Substitutions in a minibinder against erythropoietin

The target is erythropoietin, the hormone that drives red blood cell production, here from a fish of the group Euteleosteomorpha.

Target sequence: MLRKTGKGLFALLLIVLEWTCPGLLSPVRPICDPRVLKHFIQEAQDAEVAMRSCREGCGLSQTVSVPQTTVNYDDWEKKDGLEKAQEVQTGLWLLQQALDLLGPSVTNTALNNHIDNTVRNLVSINAVLHSLNFQEYTPPTNVTSLDGTWRVSSATELLQVHVNFLRGKVGLLLSGAPACQHNVS

The starting design is a helical minibinder of 66 residues: MSFIEKLLIKAKKYAGASEEIRESVKKFAESFSKEGFSDEDIFDLIKARYKDNPDVIKALEEFKEN

The two are predicted to dock like this:
């Protein structure tokens, strides 16, 4: 089905390319300020603290899969940049799925606002990765059965895993991002 | 006049966007402004966060053409 209908089709292709390749026409500058992630970590920690105060109506509706948060630095340094980025994006994806299940199970309005903000901040964190030229990656459908994931059933534990993942692997990925290396000799 | 006020004035596209989106952008920008981020950094953060919202992106582009 190869049909040329003139300049209208070309304009539509440019719009689609911009939406699928968002750096083609209006690129975002690299977001390298380490205070950006620190800000998102603080807001994630505020949500965890708020969840600890909740006594009722704030549990998970089911167990959820979460990423491992501990870092063996020798193993981390042996990974190439693609492996590091895919591991971080997989963890962020798992946390997004889990937080999407948590929101509906919480009835406290202030706590819901914290959870909603945490979910929106994941959008921003993924956008920061994109600004640093990490290729977008969506894990395979069997990711929850792979090594390197585990399960939690506590909302407080889920939020603690979220905080720890941001502090650990996300922080390491961003600190080593090639787009932010200004001291090349 | 503050960066946020200037952004809202120039963003006549926000009149076509939902009030929810406009308030979201304002709260997001204010949270970074309070921590001393530069207006240029906040601009980049908004552009990245709302990259899939054409009304916000167009407003930001009009702001930069100034």
């Amino acid at each position: 089905m190869l049909r040329k209908t003139g300049k209208g089709l070309f304009a539509l292709l440019l719009i689609v390319l911009e939406w699928t390749c968002p750096g083609l026409l209006s690129p975002v500058r690299p977001i390298c300020d380490p205070r950006v992630l620190k800000h998102f970590i603080q807001e994630a920690q505020d949500a965890e603290v708020a969840m600890r105060s909740c006594r009722e109506g704030c549990g998970l509706s089911q167990t959820v899969s979460v990423p491992q948060t501990t870092v063996n630095y020798d193993d981390w340094e042996k990974k190439d940049g693609l492996e590091k980025a895919q591991e971080v994006q997989t963890g962020l994806w798992l946390l997004q799925q889990a937080l999407d299940l948590l929101g509906p199970s919480v009835t406290n309005t202030a706590l819901n606002n914290h959870i909603d903000n945490t979910v929106r901040n994941l959008v921003s964190i993924n956008a920061v990765l994109h600004s640093l030229n990490f290729q977008e990656y969506t894990p395979p459908t069997n990711v929850t059965s792979l090594d390197g994931t585990w399960r939690v059933s506590s909302a407080t534990e889920l939020l603690q895993v979220h905080v720890n993942f941001l502090r650990g692997k996300v922080g390491l990925l961003l600190s080593g991002a090639p787009a932010c290396q200004h001291n090349v000799s | 006049m503050s960066f946020i006020e200037k952004l809202l004035i120039k963003a006549k596209k926000y009149a076509g966007a939902s009030e929810e989106i406009r308030e979201s952008v304002k709260k997001f920008a204010e949270s970074f402004s309070k921590e001393g981020f530069s207006d240029e950094d906040i601009f980049d953060l908004i552009k990245a966060r709302y990259k899939d919202n054409p009304d916000v992106i167009k407003a930001l582009e009009e702001f930069k053409e100034n």

The site spans two helical stretches of the target, Arg35 to Glu43 and Arg120 to Ser131, and neighboring loops, including Pro27 to Asp33. It mixes nonpolar target residues such as Ile31, Val36 and Phe40 with charged ones such as Arg29, Asp33 and Arg120. The binder meets it mainly with helices 2 and 3. All structures are computed, and every gain or loss is a prediction from a modeled interface rather than a measurement.

The first design makes the substitutions Phe37→Tyr + Arg49→Tyr in the starting binder. Loop residue Phe37 rests against target Arg35 and Val36, while Arg49, in helix 3, lies near the like charge of target Arg120. The result is a large predicted loss. The variant cannot be placed reliably on the target, and the two effects cannot be separated.

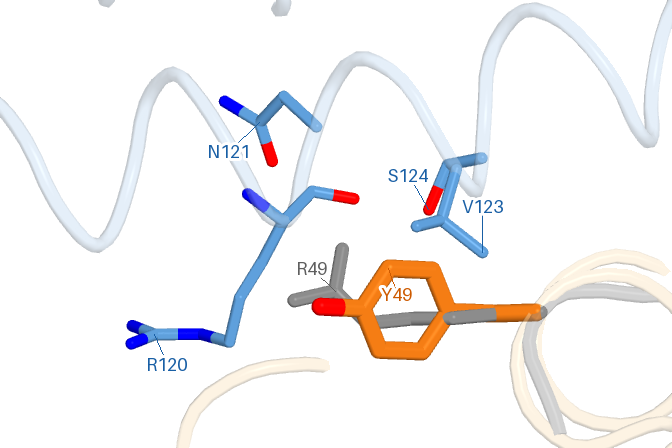
Binder Arg49→Tyr, with the old side chain in gray, the new one in orange, and target Arg120, Asn121, Val123 and Ser124 in blue. Only one of the repeated predictions is pictured each time, with dashes for its possible hydrogen bonds; the description keeps to bonds found in a majority of the models.

Arg49→Gly alone removes the same positive charge from beside target Arg120. This is expected to hurt greatly, and no dependable binding mode emerges. The arginine's reach, or its support of a helix that glycine tends to loosen, may outweigh any repulsion.

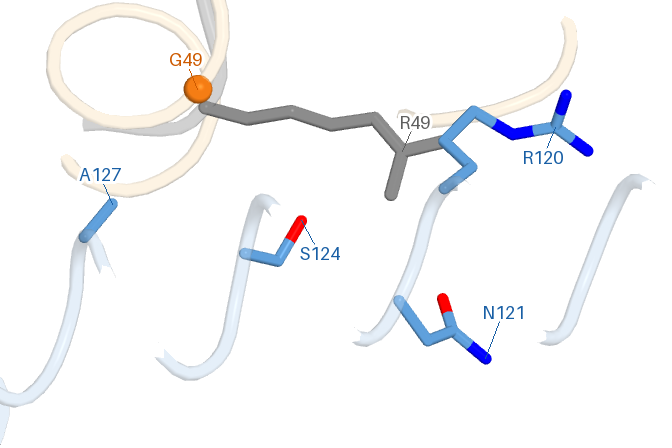
Binder Arg49→Gly beside target Arg120, Asn121, Ser124 and Ala127.

Phe32→Thr, in helix 2, replaces a ring lying against target Val36, His39 and Phe40. It is expected to help, and this design becomes the current lead. Thr32 only grazes target His39, but the binder shifts: Gly36 forms a backbone hydrogen bond with target Arg35, Phe37 reaches target His39, and Asp41 meets target Ile31. Other contacts disappear, including the hydrogen bond from Ser31 to target His39. The benefit probably comes from the new seating rather than from threonine's own contact.

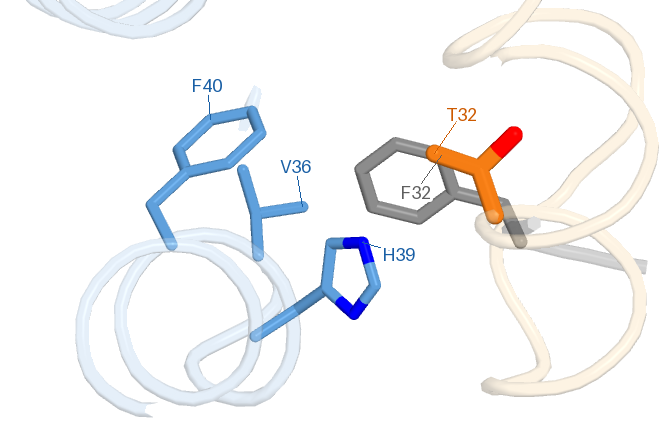
Binder Phe32→Thr with target Val36, His39 and Phe40.

On that background, Phe28→Gly + Glu40→Asn alters a helix 2 ring touching target Phe40 and a helix 3 residue that holds target Arg29 by a salt bridge and a backbone hydrogen bond. The predicted loss is large, leaving the binder's position uncertain. Removing both nonpolar surface and a charge pair is a plausible cause.

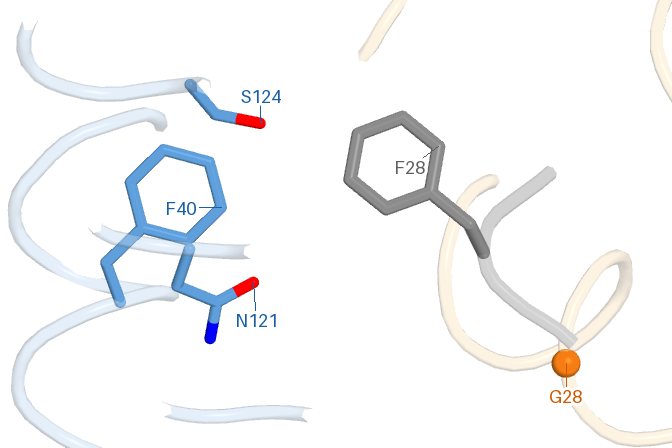
Binder Phe28→Gly near target Phe40, Asn121 and Ser124.

Asp41→Asn + Lys47→Tyr changes helix 3. Asp41 pairs with target Arg29 and touches target Ile31, but also sits near the negative target Asp33; Lys47 has no lasting contact. The pair brings a predicted gain and is carried forward. Asn41 still touches target Ile31, while Tyr47 finds no steady partner. Relief of repulsion may be worth more than the salt bridge, although neither substitution is tested alone.

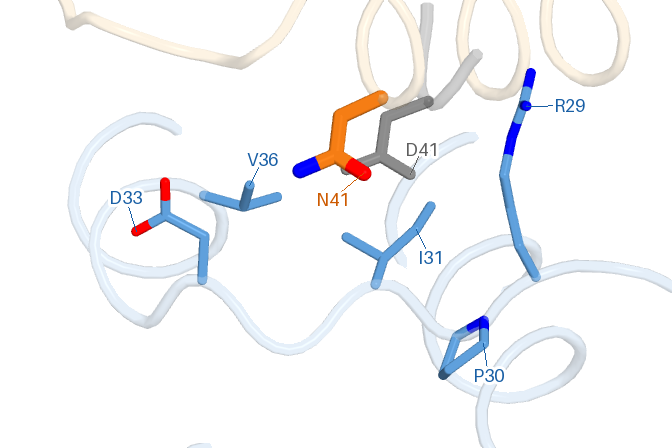
Binder Asp41→Asn among target Arg29, Ile31 and Asp33.

Glu61→Leu changes a helix 4 residue with no regular contact with the target. It is expected to hurt. Leu61 likewise makes none, and the one new contact, between binder Asp44 and target Pro27, does not explain the result.

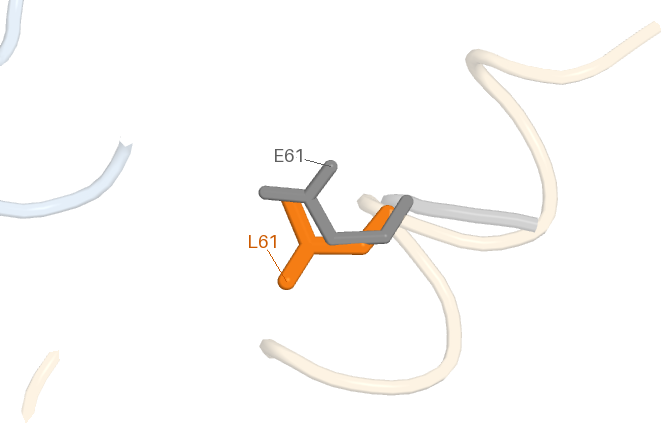
Binder Glu61→Leu, with no target residue near enough to be drawn.

The next design combines Phe28→Asn + Glu35→Thr + Ala48→Leu + Lys51→Val. In the current lead, Phe28 touches target Phe40, Glu35 touches target His39, Ala48 brushes target Val123 and Ala127, and Lys51 has no consistent partner. A large predicted loss follows, with no well-defined complex. Losing the ring or crowding position 48 could contribute, but the four changes obscure the cause.

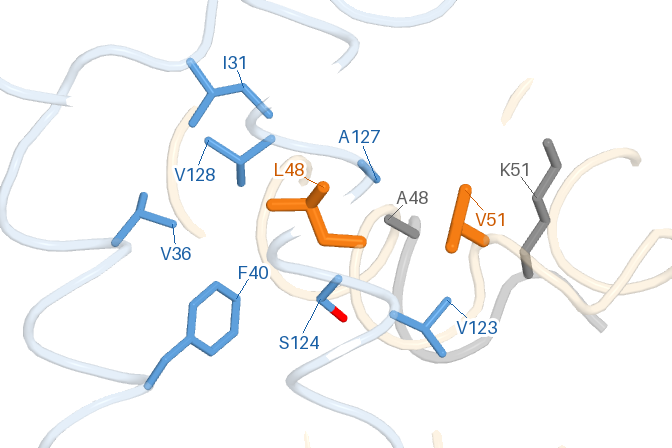
Binder Ala48→Leu + Lys51→Val with target residues including Val123, Ser124 and Ala127.

Phe28→Tyr + Phe37→Met + Phe43→Asn + Tyr50→His exchanges four aromatic residues. Phe28 meets target Phe40, Phe37 covers target Arg35, Val36 and His39, Phe43 skims target Arg29, and Tyr50 leans on target Arg120. Together they are expected to hurt severely. The model cannot settle on a placement, perhaps because these rings support both the interface and the binder's fold.

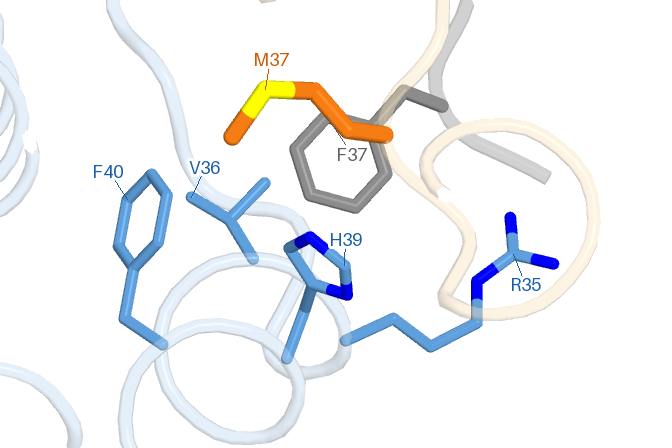
Binder Phe37→Met beside target Arg35, Val36, His39 and Phe40.

Leu45→Lys + Tyr50→His acts on helix 3, where Leu45 sits against target Ile31 and Ser124, and Tyr50 against target Arg120. The outcome is a large predicted loss without a trustworthy docked structure. A charge beside the nonpolar target Ile31 is probably costly, though the histidine may also matter.

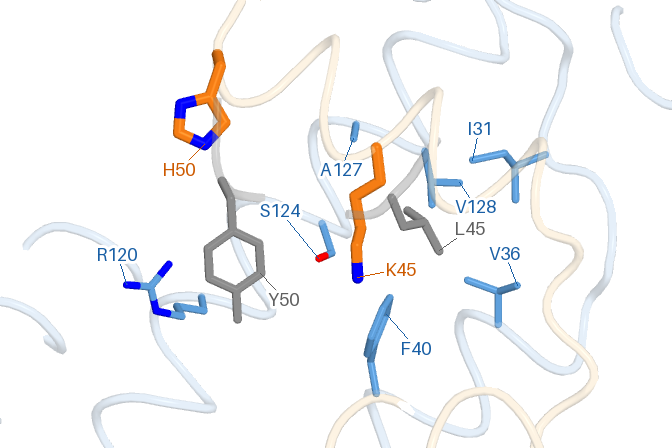
Binder Leu45→Lys + Tyr50→His with target Ile31, Val36, Arg120 and Ser124.

Leu45→Trp + Tyr50→Glu revisits those two residues and their contacts with target Ile31, Ser124 and Arg120. This too is expected to hurt badly, and the binding mode is unresolved. Tryptophan may be too bulky for the leucine's space, and both designs give up the Tyr50 ring, which could be a shared cause.

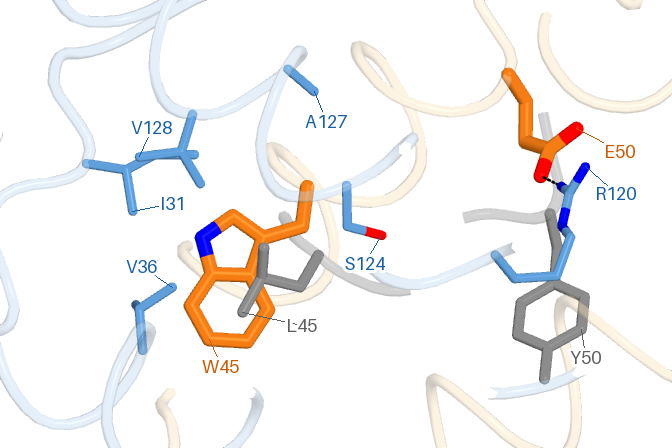
Binder Leu45→Trp + Tyr50→Glu with target Ile31, Val36, Arg120 and Ser124.

Asp44→Gln + Arg49→Lys also lies in helix 3. In the current lead, Asp44 forms a salt bridge with target Arg29, and Arg49 lies along target Arg120 while hydrogen bonding to target Asn117, Asn121 and Ser124. The predicted loss is large. Gln44 bonds to the backbone of target Arg29 and Lys49 pairs with target Glu43, but the binder moves and Leu45 leaves target Ile31 and Ser124. The new contacts apparently cannot repay the lost packing and the Asp44 salt bridge.

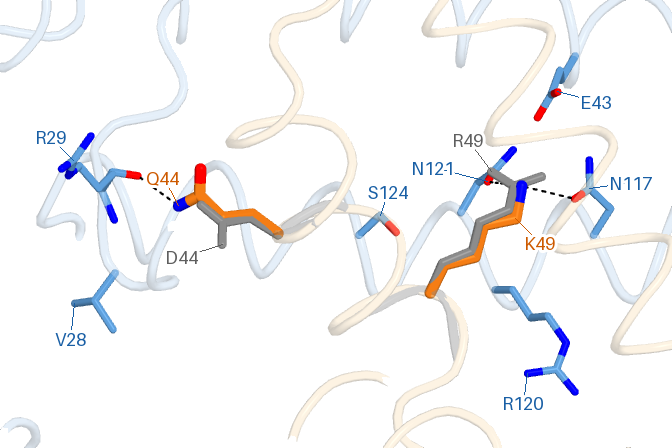
Binder Asp44→Gln + Arg49→Lys with target Arg29, Glu43, Asn117, Arg120, Asn121 and Ser124.

Ser24→Trp + Thr32→Phe enlarges two helix 2 residues that lightly touch target Arg120 and His39, respectively. The combination is expected to help and becomes the current lead. Trp24 lies against target Arg120, and Phe32 again covers target Val36, His39 and Phe40. As the binder shifts, Ser31 regains its hydrogen bond to target His39 and Leu45 returns to target Val36. Since threonine was favored at position 32 earlier, the gain may come from Trp24 or from the changed background.

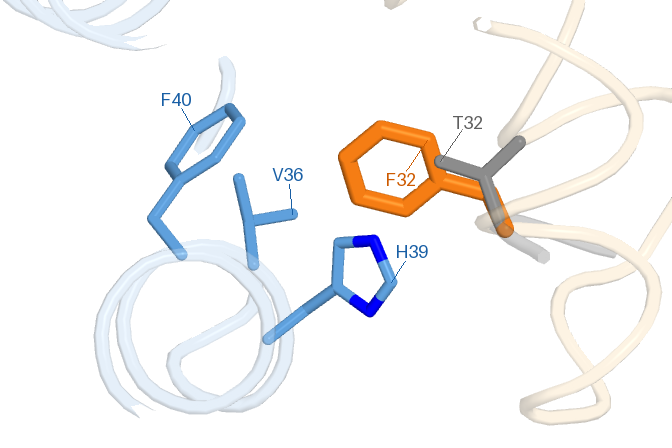
Binder Thr32→Phe with target Val36, His39 and Phe40.

Phe28→Lys + Lys51→Arg comes next. Phe28 now only grazes target Ser124, while loop residue Lys51 touches target Val28 and His130. This design shows a large predicted loss and has no reliable orientation. With so little target contact, Phe28 may matter for the binder's own packing, which lysine would disturb.

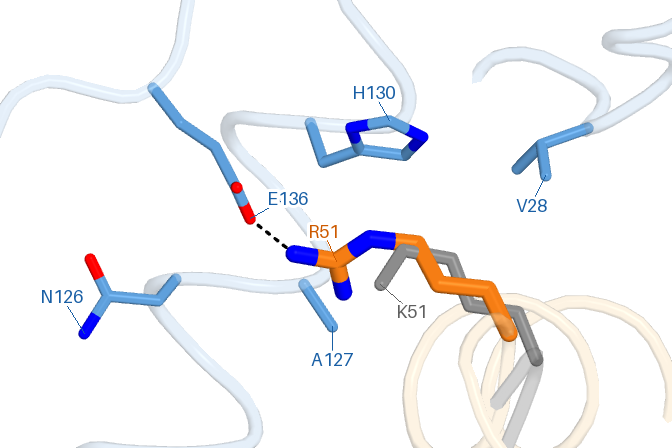
Binder Lys51→Arg near target Val28, Asn126, His130 and Glu136.

Ala15→Glu + Trp24→Tyr + Lys51→Arg + Glu62→Asp alters the ring on target Arg120, the lysine on target Val28 and His130, and two residues without stable target contacts. The set gives a predicted gain and is kept. Tyr24 retains the packing on target Arg120 and adds a hydrogen bond to it. Arg51 keeps the lysine's contacts, adding a hydrogen bond to target His130 and a salt bridge with target Glu136. Glu15 and Asp62 remain uninvolved, so these new bonds are the likeliest explanation. That also suggests Lys28 caused the preceding loss.

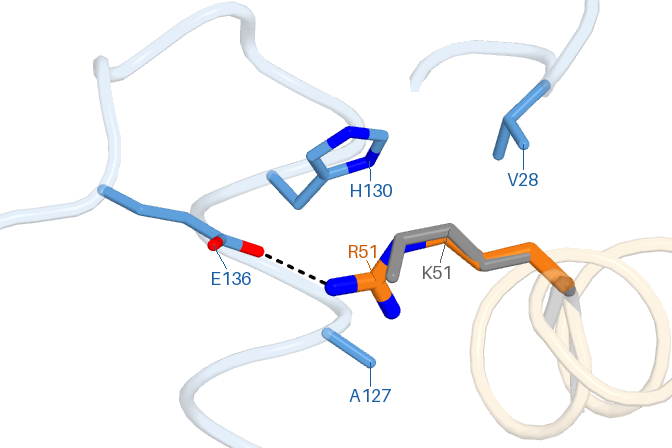
Binder Lys51→Arg near target Val28, Ala127, His130 and Glu136.

In Phe28→Lys + Glu35→Asp + Ile46→Val + Arg51→Lys, the outgoing Arg51 engages target Val28, His130 and Glu136. Phe28 brushes target Ser124, Glu35 brushes target Arg35 and His39, and Ile46 has no persistent target contact. The set is expected to hurt greatly, and no credible complex forms in the model. Lys28 is again a suspect, possibly compounded by losing the arginine's bonds.

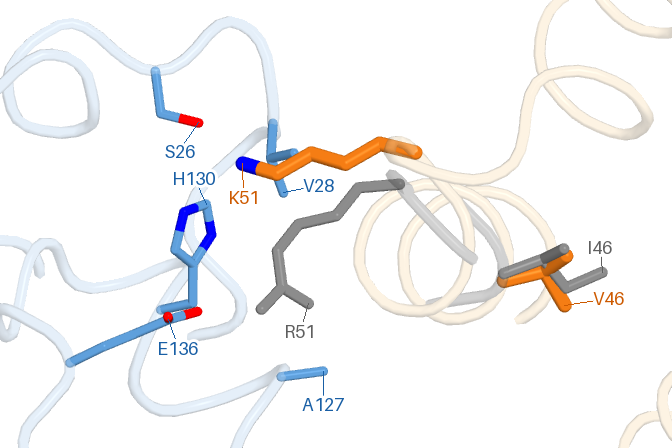
Binder Ile46→Val + Arg51→Lys with target Val28, His130 and Glu136.

Phe32→Tyr + Tyr47→Ser changes the ring on target Val36, His39 and Phe40, along with a tyrosine that now rests on target Val28. A large predicted loss results, with the placement again in doubt. The added hydroxyl may fit poorly in a mostly nonpolar patch, and serine is probably too short to reach target Val28.

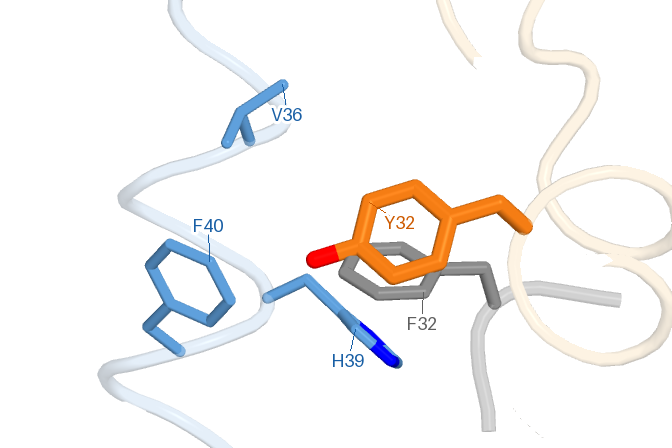
Binder Phe32→Tyr with target Val36, His39 and Phe40.

The best design overall is the current lead, which differs from the start by Ala15→Glu + Ser24→Tyr + Asp41→Asn + Lys47→Tyr + Lys51→Arg + Glu62→Asp, with Phe32 restored. Its predicted gain over the start is large, and its interface is modeled with confidence.

Final sequence: MSFIEKLLIKAKKYEGASEEIREYVKKFAESFSKEGFSDENIFDLIYARYRDNPDVIKALEDFKEN

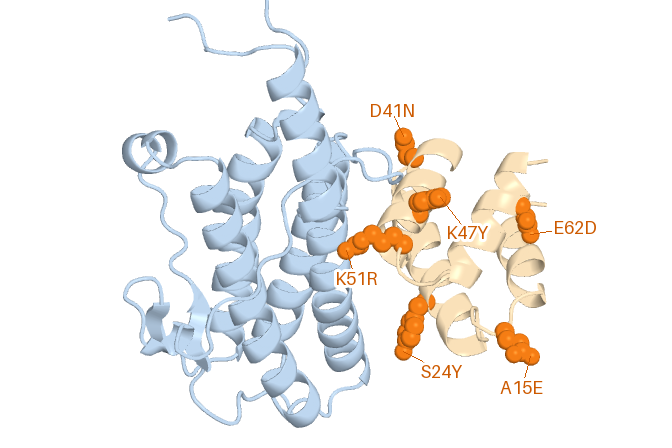
The final complex, with the target in pale blue, the binder in pale orange, and side chains that differ from the start as orange spheres.

The predictions favor a nonpolar center, with binder Phe32, Phe37 and Leu45 gathered around target Val36, although threonine at position 32 can suit a different seating. Polar links surround it: Ser31 to target His39, the acidic Asp44 to target Arg29, and Arg49 to target Ser124. The favored combinations also place a hydrogen-bonding ring at position 24 against target Arg120, a neutral amide at 41, tyrosine at 47 against target Val28, and arginine at 51 reaching target His130 and Glu136.

The predictions argue against glycine at binder position 49 and, for unclear reasons, leucine at 61. On the less direct evidence of combined substitutions, they also disfavor replacing Phe28, Phe37 or Tyr50, neutralizing Asp44, and putting a charged or very bulky side chain at position 45.